# Side-chain requirements of a minibinder against a Rhodobacterales host attachment protein

An arginine projects from a helix of the target, a host attachment protein from Rhodobacterales, close to a short β-strand. It is a versatile partner for a binder, since its charged tip can form salt bridges and hydrogen bonds while its flat face and long stem offer surfaces for packing.

The target sequence, which may be one domain of the protein, is: MKQLVTWIVLANSREVSLAENRGPGKGVHLVEGQTWQAEPVELPRDEAGVGHSIAGPGKSAVEQKDPQHKAEMGLAKEVCDALAKAFTAKKFDRLILVAGPKMLGLLRSKIDDSLVPAIAGEIAKDLSAQPMDALERQIGEVIAV

The starting design is a minibinder of 64 residues: PYVFVDVEKNGRAYLVIEEDGVQRIFPLPNLGDLSDEEAIRLAQEVLERLPKYRHVRVGDVIRQ

Structure prediction before any mutation:
């Protein structure tokens, strides 16, 4: 019987990486070469005062108020597009999303509907800095690792 | 742990287990418009498959 391949998305607000489980008892291992980075964010030099040049025609106050959120949205979209492509190519069978609540919400909003049945579970916590043995214990509450 | 069903506006439903400030979230089967009773039954089936939580009951259904 062929074991299911589970991809684990490990995200924070600036970076996403992948880990993988290839069946019960196989553990969790990083997938090398599968990382994404948020676009650099150039903050205004002045606080709200930069608005004099940004409050010009064509620039909304929302874009001025949360450029880091825009970068996070772009990161989430880029990752979800890559996941959809990899799923179509049959690189994995199941998906686990691991991110703090804000980033998890962005991932959910960008994830392709065809991937939703493949989601085995989600953990609403940023575990991206955790050592692999701690990650394995957390993932073990979602799937057999 | 606080255990509930979260139903989003798009109709997707999730079992949510909140413990120590961390949510673990499990999608429920997409069977169309689930009643609260159907959603609870599906969520209880997922809980029964989780050894740590098999004795826990779903508390609420929250609809976004």
């Amino acid at each position: 019987m062929k074991q299911l391949v589970t991809w684990i998305v490990l995200a924070n607000s600036r970076e996403v990486s992948l880990a993988e489980n290839r069946g019960p008892g196989k553990g969790v291992h990083l997938v090398e070469g599968q990382t994404w980075q948020a676009e650099p964010v150039e903050l205004p030099r002045d606080e709200a005062g930069v608005g004099h040049s940004i409050a010009g025609p064509g620039k909304s106050a929302v874009e001025q108020k949360d450029p880091q959120h825009k970068a996070e949205m772009g990161l989430a979209k880029e990752v979800c597009d890559a996941l959809a492509k990899a799923f179509t190519a049959k690189k994995f069978d199941r998906l686990i999303l691991v991110a703090g609540p804000k980033m998890l919400g962005l991932l959910r909003s960008k994830i392709d509907d065809s991937l939703v049945p493949a989601i085995a579970g989600e953990i609403a916590k940023d575990l991206s800095a955790q050592p692999m043995d701690a990650l394995e214990r957390q993932i073990g509450e979602v799937i057999a690792v | 742990p606080y255990v509930f069903v979260d139903v989003e506006k798009n109709g997707r439903a999730y079992l949510v287990i909140e413990e120590d400030g961390v949510q673990r979230i499990f999608p429920l089967p997409n069977l169309g418009d689930l009643s609260d009773e159907e959603a609870i039954r599906l969520a209880q089936e997922v809980l029964e498959r989780l050894p740590k939580y098999r004795h826990v009951r779903v508390g609420d259904v929250i609809r976004q």

The arginine is R108, and it initially forms a salt bridge with binder E8. The binder's third strand runs along the target strand, with Q23 and I25 making backbone hydrogen bonds to target A124 and E122, respectively. Binder R12 pairs with target D113, and binder R24 and K52 both pair with target E141.

Each step makes one mutation in the working design, meaning the best design so far, and is judged against it. All structures and outcomes come from a predictive model rather than from measurement, and real binding may differ.

## Step 1: A39Y

The mutation A39Y leaves predicted affinity about where it was. Position 39 lies in the binder's first helix, and neither alanine nor the much larger tyrosine makes a lasting contact with the target. The added ring apparently has nothing to engage, and A39 stays.

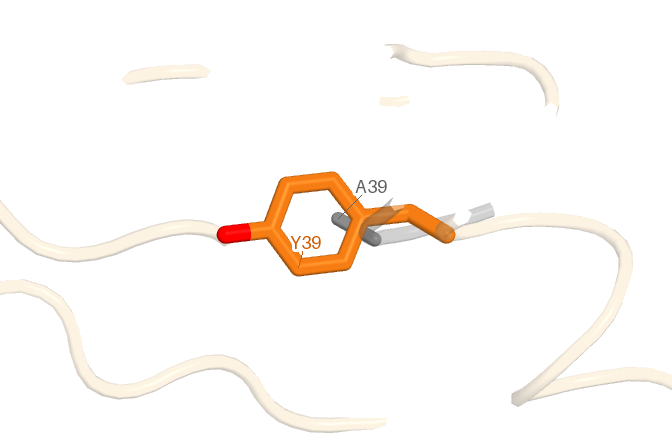
The A39Y site, with the old side chain in gray and the new in orange; target residues, blue in other close-ups, are too distant to appear. Only one of the repeated predictions is pictured each time, with dashes for its possible hydrogen bonds; only those that persist from model to model count as bonds in the text.

## Step 2: E8D

With E8D in place, the binder is predicted to underperform the working design. E8, on the first strand, forms a salt bridge with target R108, whereas the aspartate variant cannot be placed reliably on the target. Aspartate keeps the charge but is one methylene shorter, which suggests that reach matters for this pairing. E8 is retained.

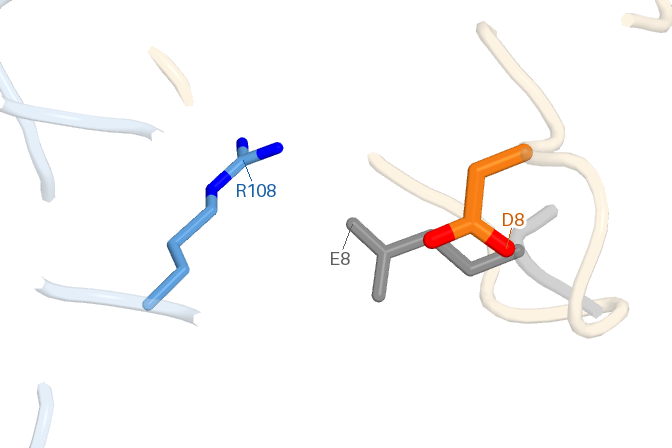
The E8D mutation, shown with target R108.

## Step 3: V22T

In the model, V22T amounts to a neutral change. Valine at this third-strand position rests against target K125, and threonine does the same. The two share a branched shape and similar size, which may be all this contact requires. The mutation is not carried forward.

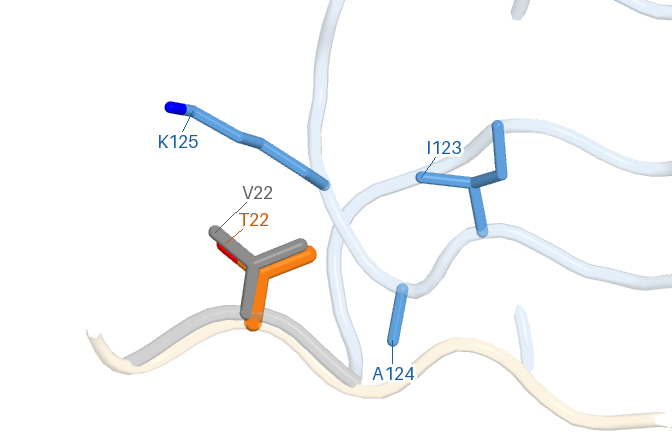
The V22T mutation beside target I123, A124 and K125.

## Step 4: P27Y

Introduced into the working design, P27Y severely impairs predicted binding. The third-strand proline sits against target I119, but with tyrosine the model finds no dependable arrangement of the complex. A bulky, rigid ring may be hard to accommodate here, although there are no reliable new contacts to confirm this. Proline stays.

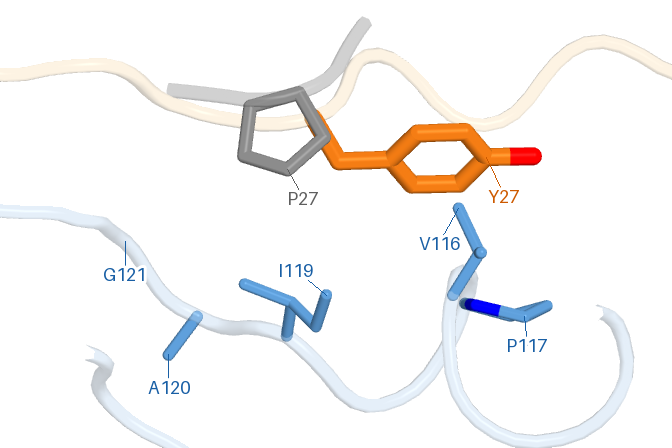
The P27Y mutation with target V116, P117, I119, A120 and G121.

## Step 5: R24L

R24L is expected to give tighter binding than the working design. On the third strand, R24 hydrogen-bonds to target Q138 and both lies against and forms a salt bridge with target E141. Leucine gives up the polar interactions, keeps the packing against E141 and adds contact with target I123.

Covering this hydrophobic side chain plausibly outweighs the lost bonds, since polar groups must shed water before they can pair and often yield little net benefit. R24L joins the working design.

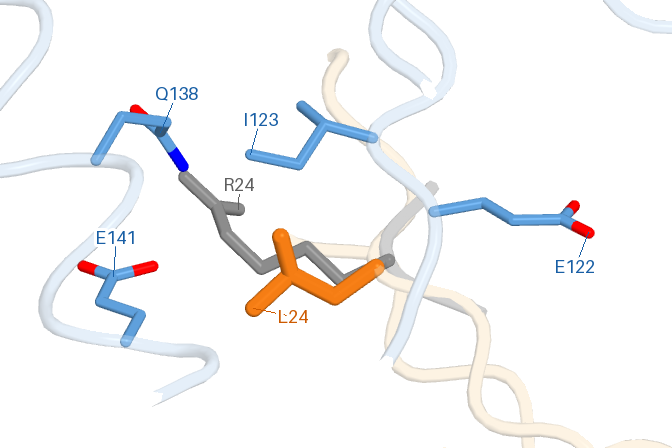
The R24L mutation among target E122, I123, Q138 and E141.

## Step 6: R41K

Computed affinity is essentially maintained after R41K. This exchange of one positive residue for another falls in the first helix, where neither side chain engages the target consistently. The working design keeps R41.

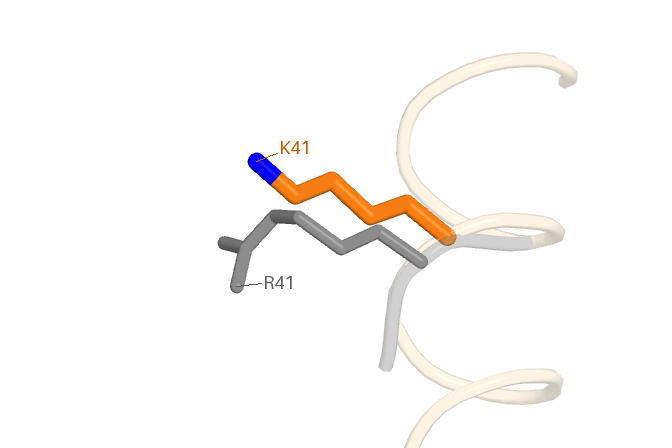
The R41K mutation, with no target residue near enough to be drawn.

## Step 7: Y14L

Carrying Y14L, the binder appears in the model to fall short of the working design. Y14, on the second strand, lies against target R108, which leucine only grazes. Elsewhere, binder R12 loses its salt bridge to target D113 and comes close to the like-charged R108, while binder P27 loses contact with target I119.

A broad aromatic ring suits the flat surface of an arginine, and its removal seems to unsettle the surrounding interface as well. Y14 is kept.

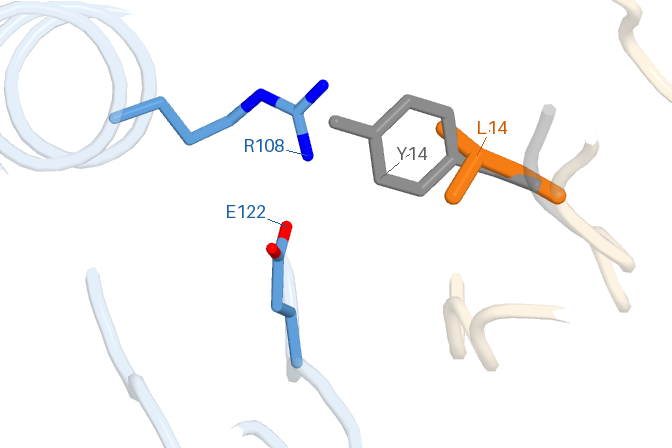
The Y14L mutation with target R108 and E122.

## Step 8: P27K

On balance, P27K is predicted to be neutral. Lysine leans on target V116 in place of the proline's contact with I119. The salt bridge from binder R12 to target D113 and the packing of binder I25 against target E122 both disappear, without evident net cost.

Position 27 therefore does not strictly require proline, and a flexible chain may find room where the tyrosine ring cannot. With no gain, the working design retains P27.

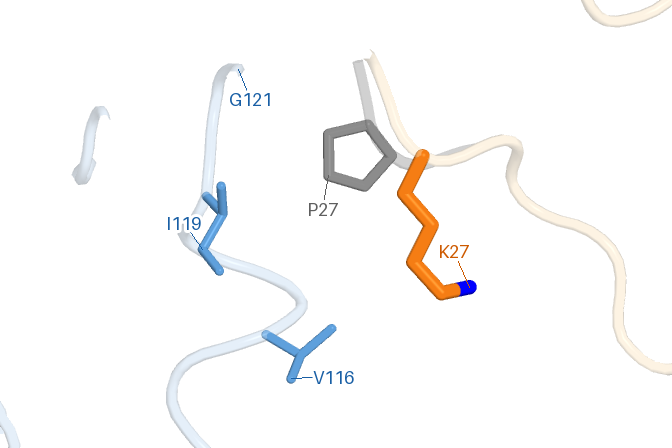
The P27K mutation near target V116, I119 and G121.

## Step 9: L50R

Placed in the working design, L50R does not appreciably alter modelled binding. L50 occupies a loop and only brushes target E141 and V142. Arginine adds a hydrogen bond to the backbone of E141, but at the margin of an interface such a bond may do little more than replace one to water. L50 stays.

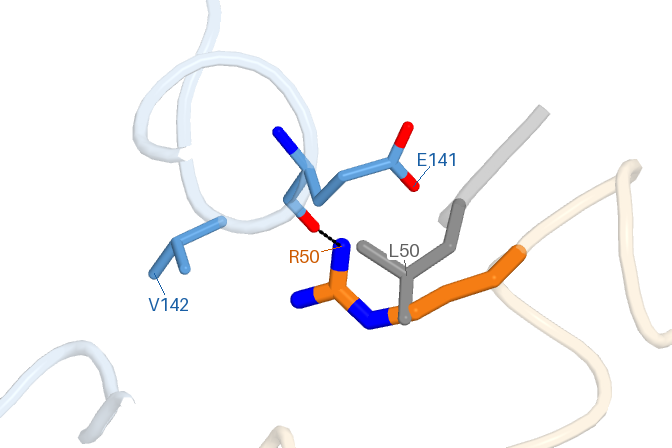
The L50R mutation beside target E141 and V142.

## Step 10: Y14E

Y14E is expected to bind far more loosely than the working design. Glutamate replaces the tyrosine's packing against target R108 with a salt bridge, but also brings its negative charge close to target E122. As with leucine, binder R12 leaves target D113 and approaches R108, and binder P27 parts from target I119.

Both replacements thus point to the value of the ring, and repulsion from E122 may explain the greater loss here. A new charge has to suit all its neighbours. Y14 again remains.

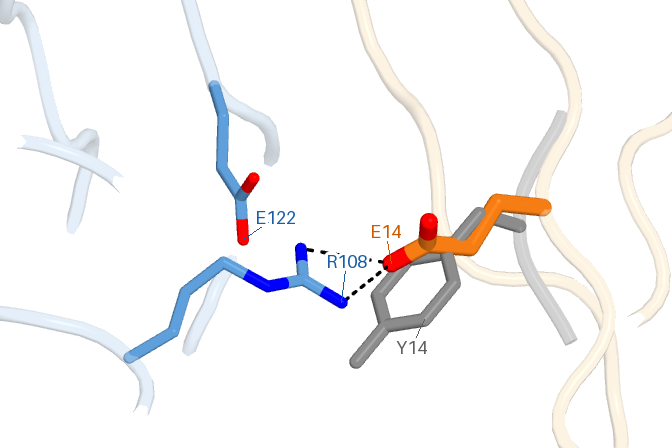
The Y14E mutation with target R108 and E122.

## Step 11: L50F

After L50F, predicted affinity holds roughly steady. Phenylalanine, like leucine, makes only glancing contact with target E141 and V142 from this loop. Extra hydrophobic bulk evidently brings no closer fit, and the mutation is set aside.

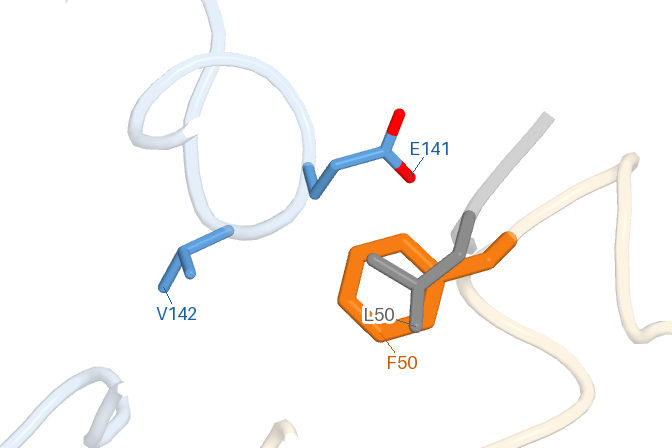
The L50F mutation beside target E141 and V142.

## Step 12: K52Q

With K52Q in place, the binder is predicted to match the working design. The loop lysine forms a salt bridge with target E141, whereas glutamine hydrogen-bonds to that residue's backbone. Either the two interactions are of similar worth or neither contributes much. K52 is retained.

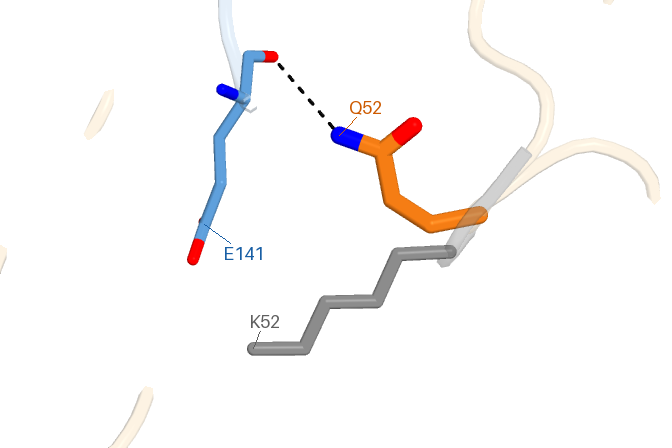
The K52Q mutation, shown with target E141.

## Step 13: I25S

I25S emerges as an improvement in predicted binding. Isoleucine, on the third strand, makes a backbone hydrogen bond with target E122 and rests against that residue. Serine preserves the backbone pairing and exchanges the packing for hydrogen bonds to target R108 and E122. In addition, binder R12 gains a hydrogen bond to the backbone of R108, and binder P27 gains contact with target V116.

A hydroxyl can both donate and accept hydrogen bonds, so it probably suits these oppositely charged neighbours better than a hydrocarbon does. I25S is carried forward alongside R24L.

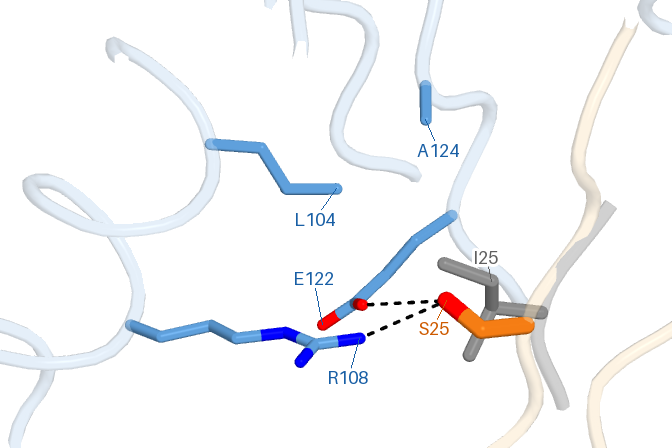
The I25S mutation among target L104, R108, E122 and A124.

## Step 14: V16I

Substituted into the working design, V16I has no clear effect on computed binding. Neither residue at this second-strand position holds a steady contact with the target, so the extra carbon presumably adds nothing to the interface. V16 stays.

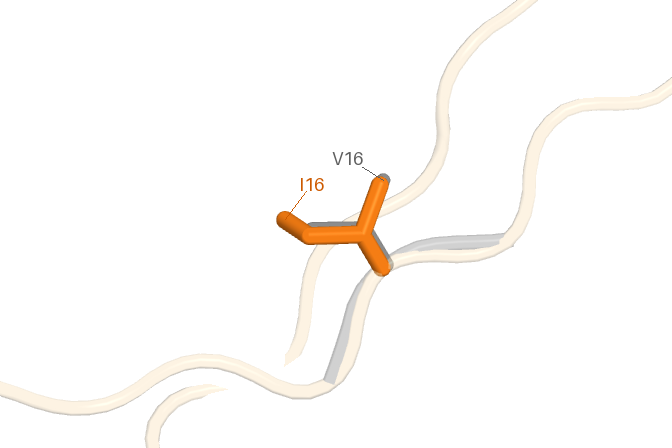
The V16I mutation, with no target residue close enough to be shown.

## Step 15: L50H

In predicted affinity, L50H is probably indistinguishable from the working design. Histidine replaces the leucine's faint contact with target E141 and V142 by a hydrogen bond to the E141 backbone, as arginine does. Charged, aromatic and polar replacements all fare alike, implying that this loop position matters little. L50 is kept.

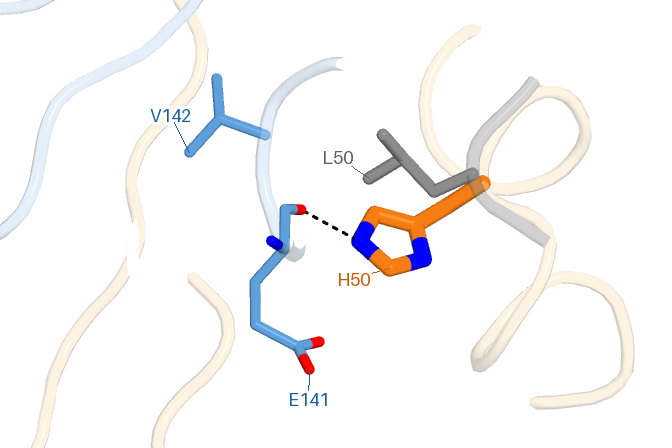
The L50H mutation beside target E141 and V142.

## Step 16: S25H

The predicted effect of S25H is neutral. Histidine keeps the serine's hydrogen bonds to target R108 and E122, along with the backbone pairing, and also packs against E122. Nearby, binder F26 shifts from target G121 to V142, and binder P27 loses contact with target V116.

Since side chains of such different size perform alike, hydrogen bonding seems a better explanation than smallness for the advantage over isoleucine. S25 remains.

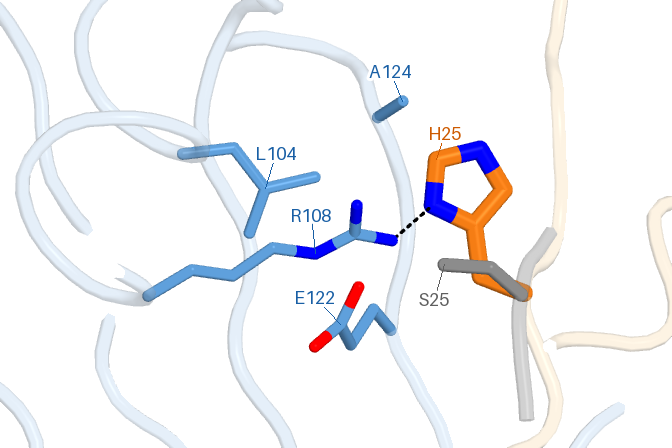
The S25H mutation among target L104, R108, E122 and A124.

## The final design and the preferences of the target

The best design overall carries R24L and I25S and is predicted to bind far better than the starting design.

Its sequence is: PYVFVDVEKNGRAYLVIEEDGVQLSFPLPNLGDLSDEEAIRLAQEVLERLPKYRHVRVGDVIRQ

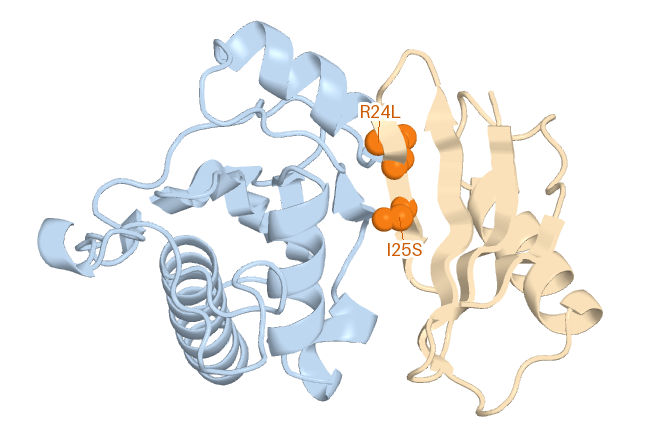
The final complex, with the target in pale blue, the binder in pale orange and the side chains changed by R24L and I25S as orange spheres.

The final interface is modelled with confidence and rests on strand pairing, from binder Q23 and S25 to target A124 and E122. Along this strand, the predictions favor a hydrophobic leucine at position 24, against target I123, and a hydrogen-bonding serine or histidine at position 25, engaging target R108 and E122. Adjacent strand residues point in opposite directions, which helps explain their contrasting needs. Binder F26 covers target G121, though no replacement tests its importance, and binder P27 meets target V116 and I119, with lysine a tolerated alternative.

Around target R108, the predictions favor the full reach of glutamate at binder position 8 and the tyrosine ring at position 14, accompanied by binder R12 linking the R108 backbone to target D113. They are indifferent to the changes tried at binder positions 16, 22, 39, 41, 50 and 52. They argue against shortening the acid at position 8, placing a bulky ring at position 27, and removing the ring at position 14, especially in exchange for a negative charge beside target E122.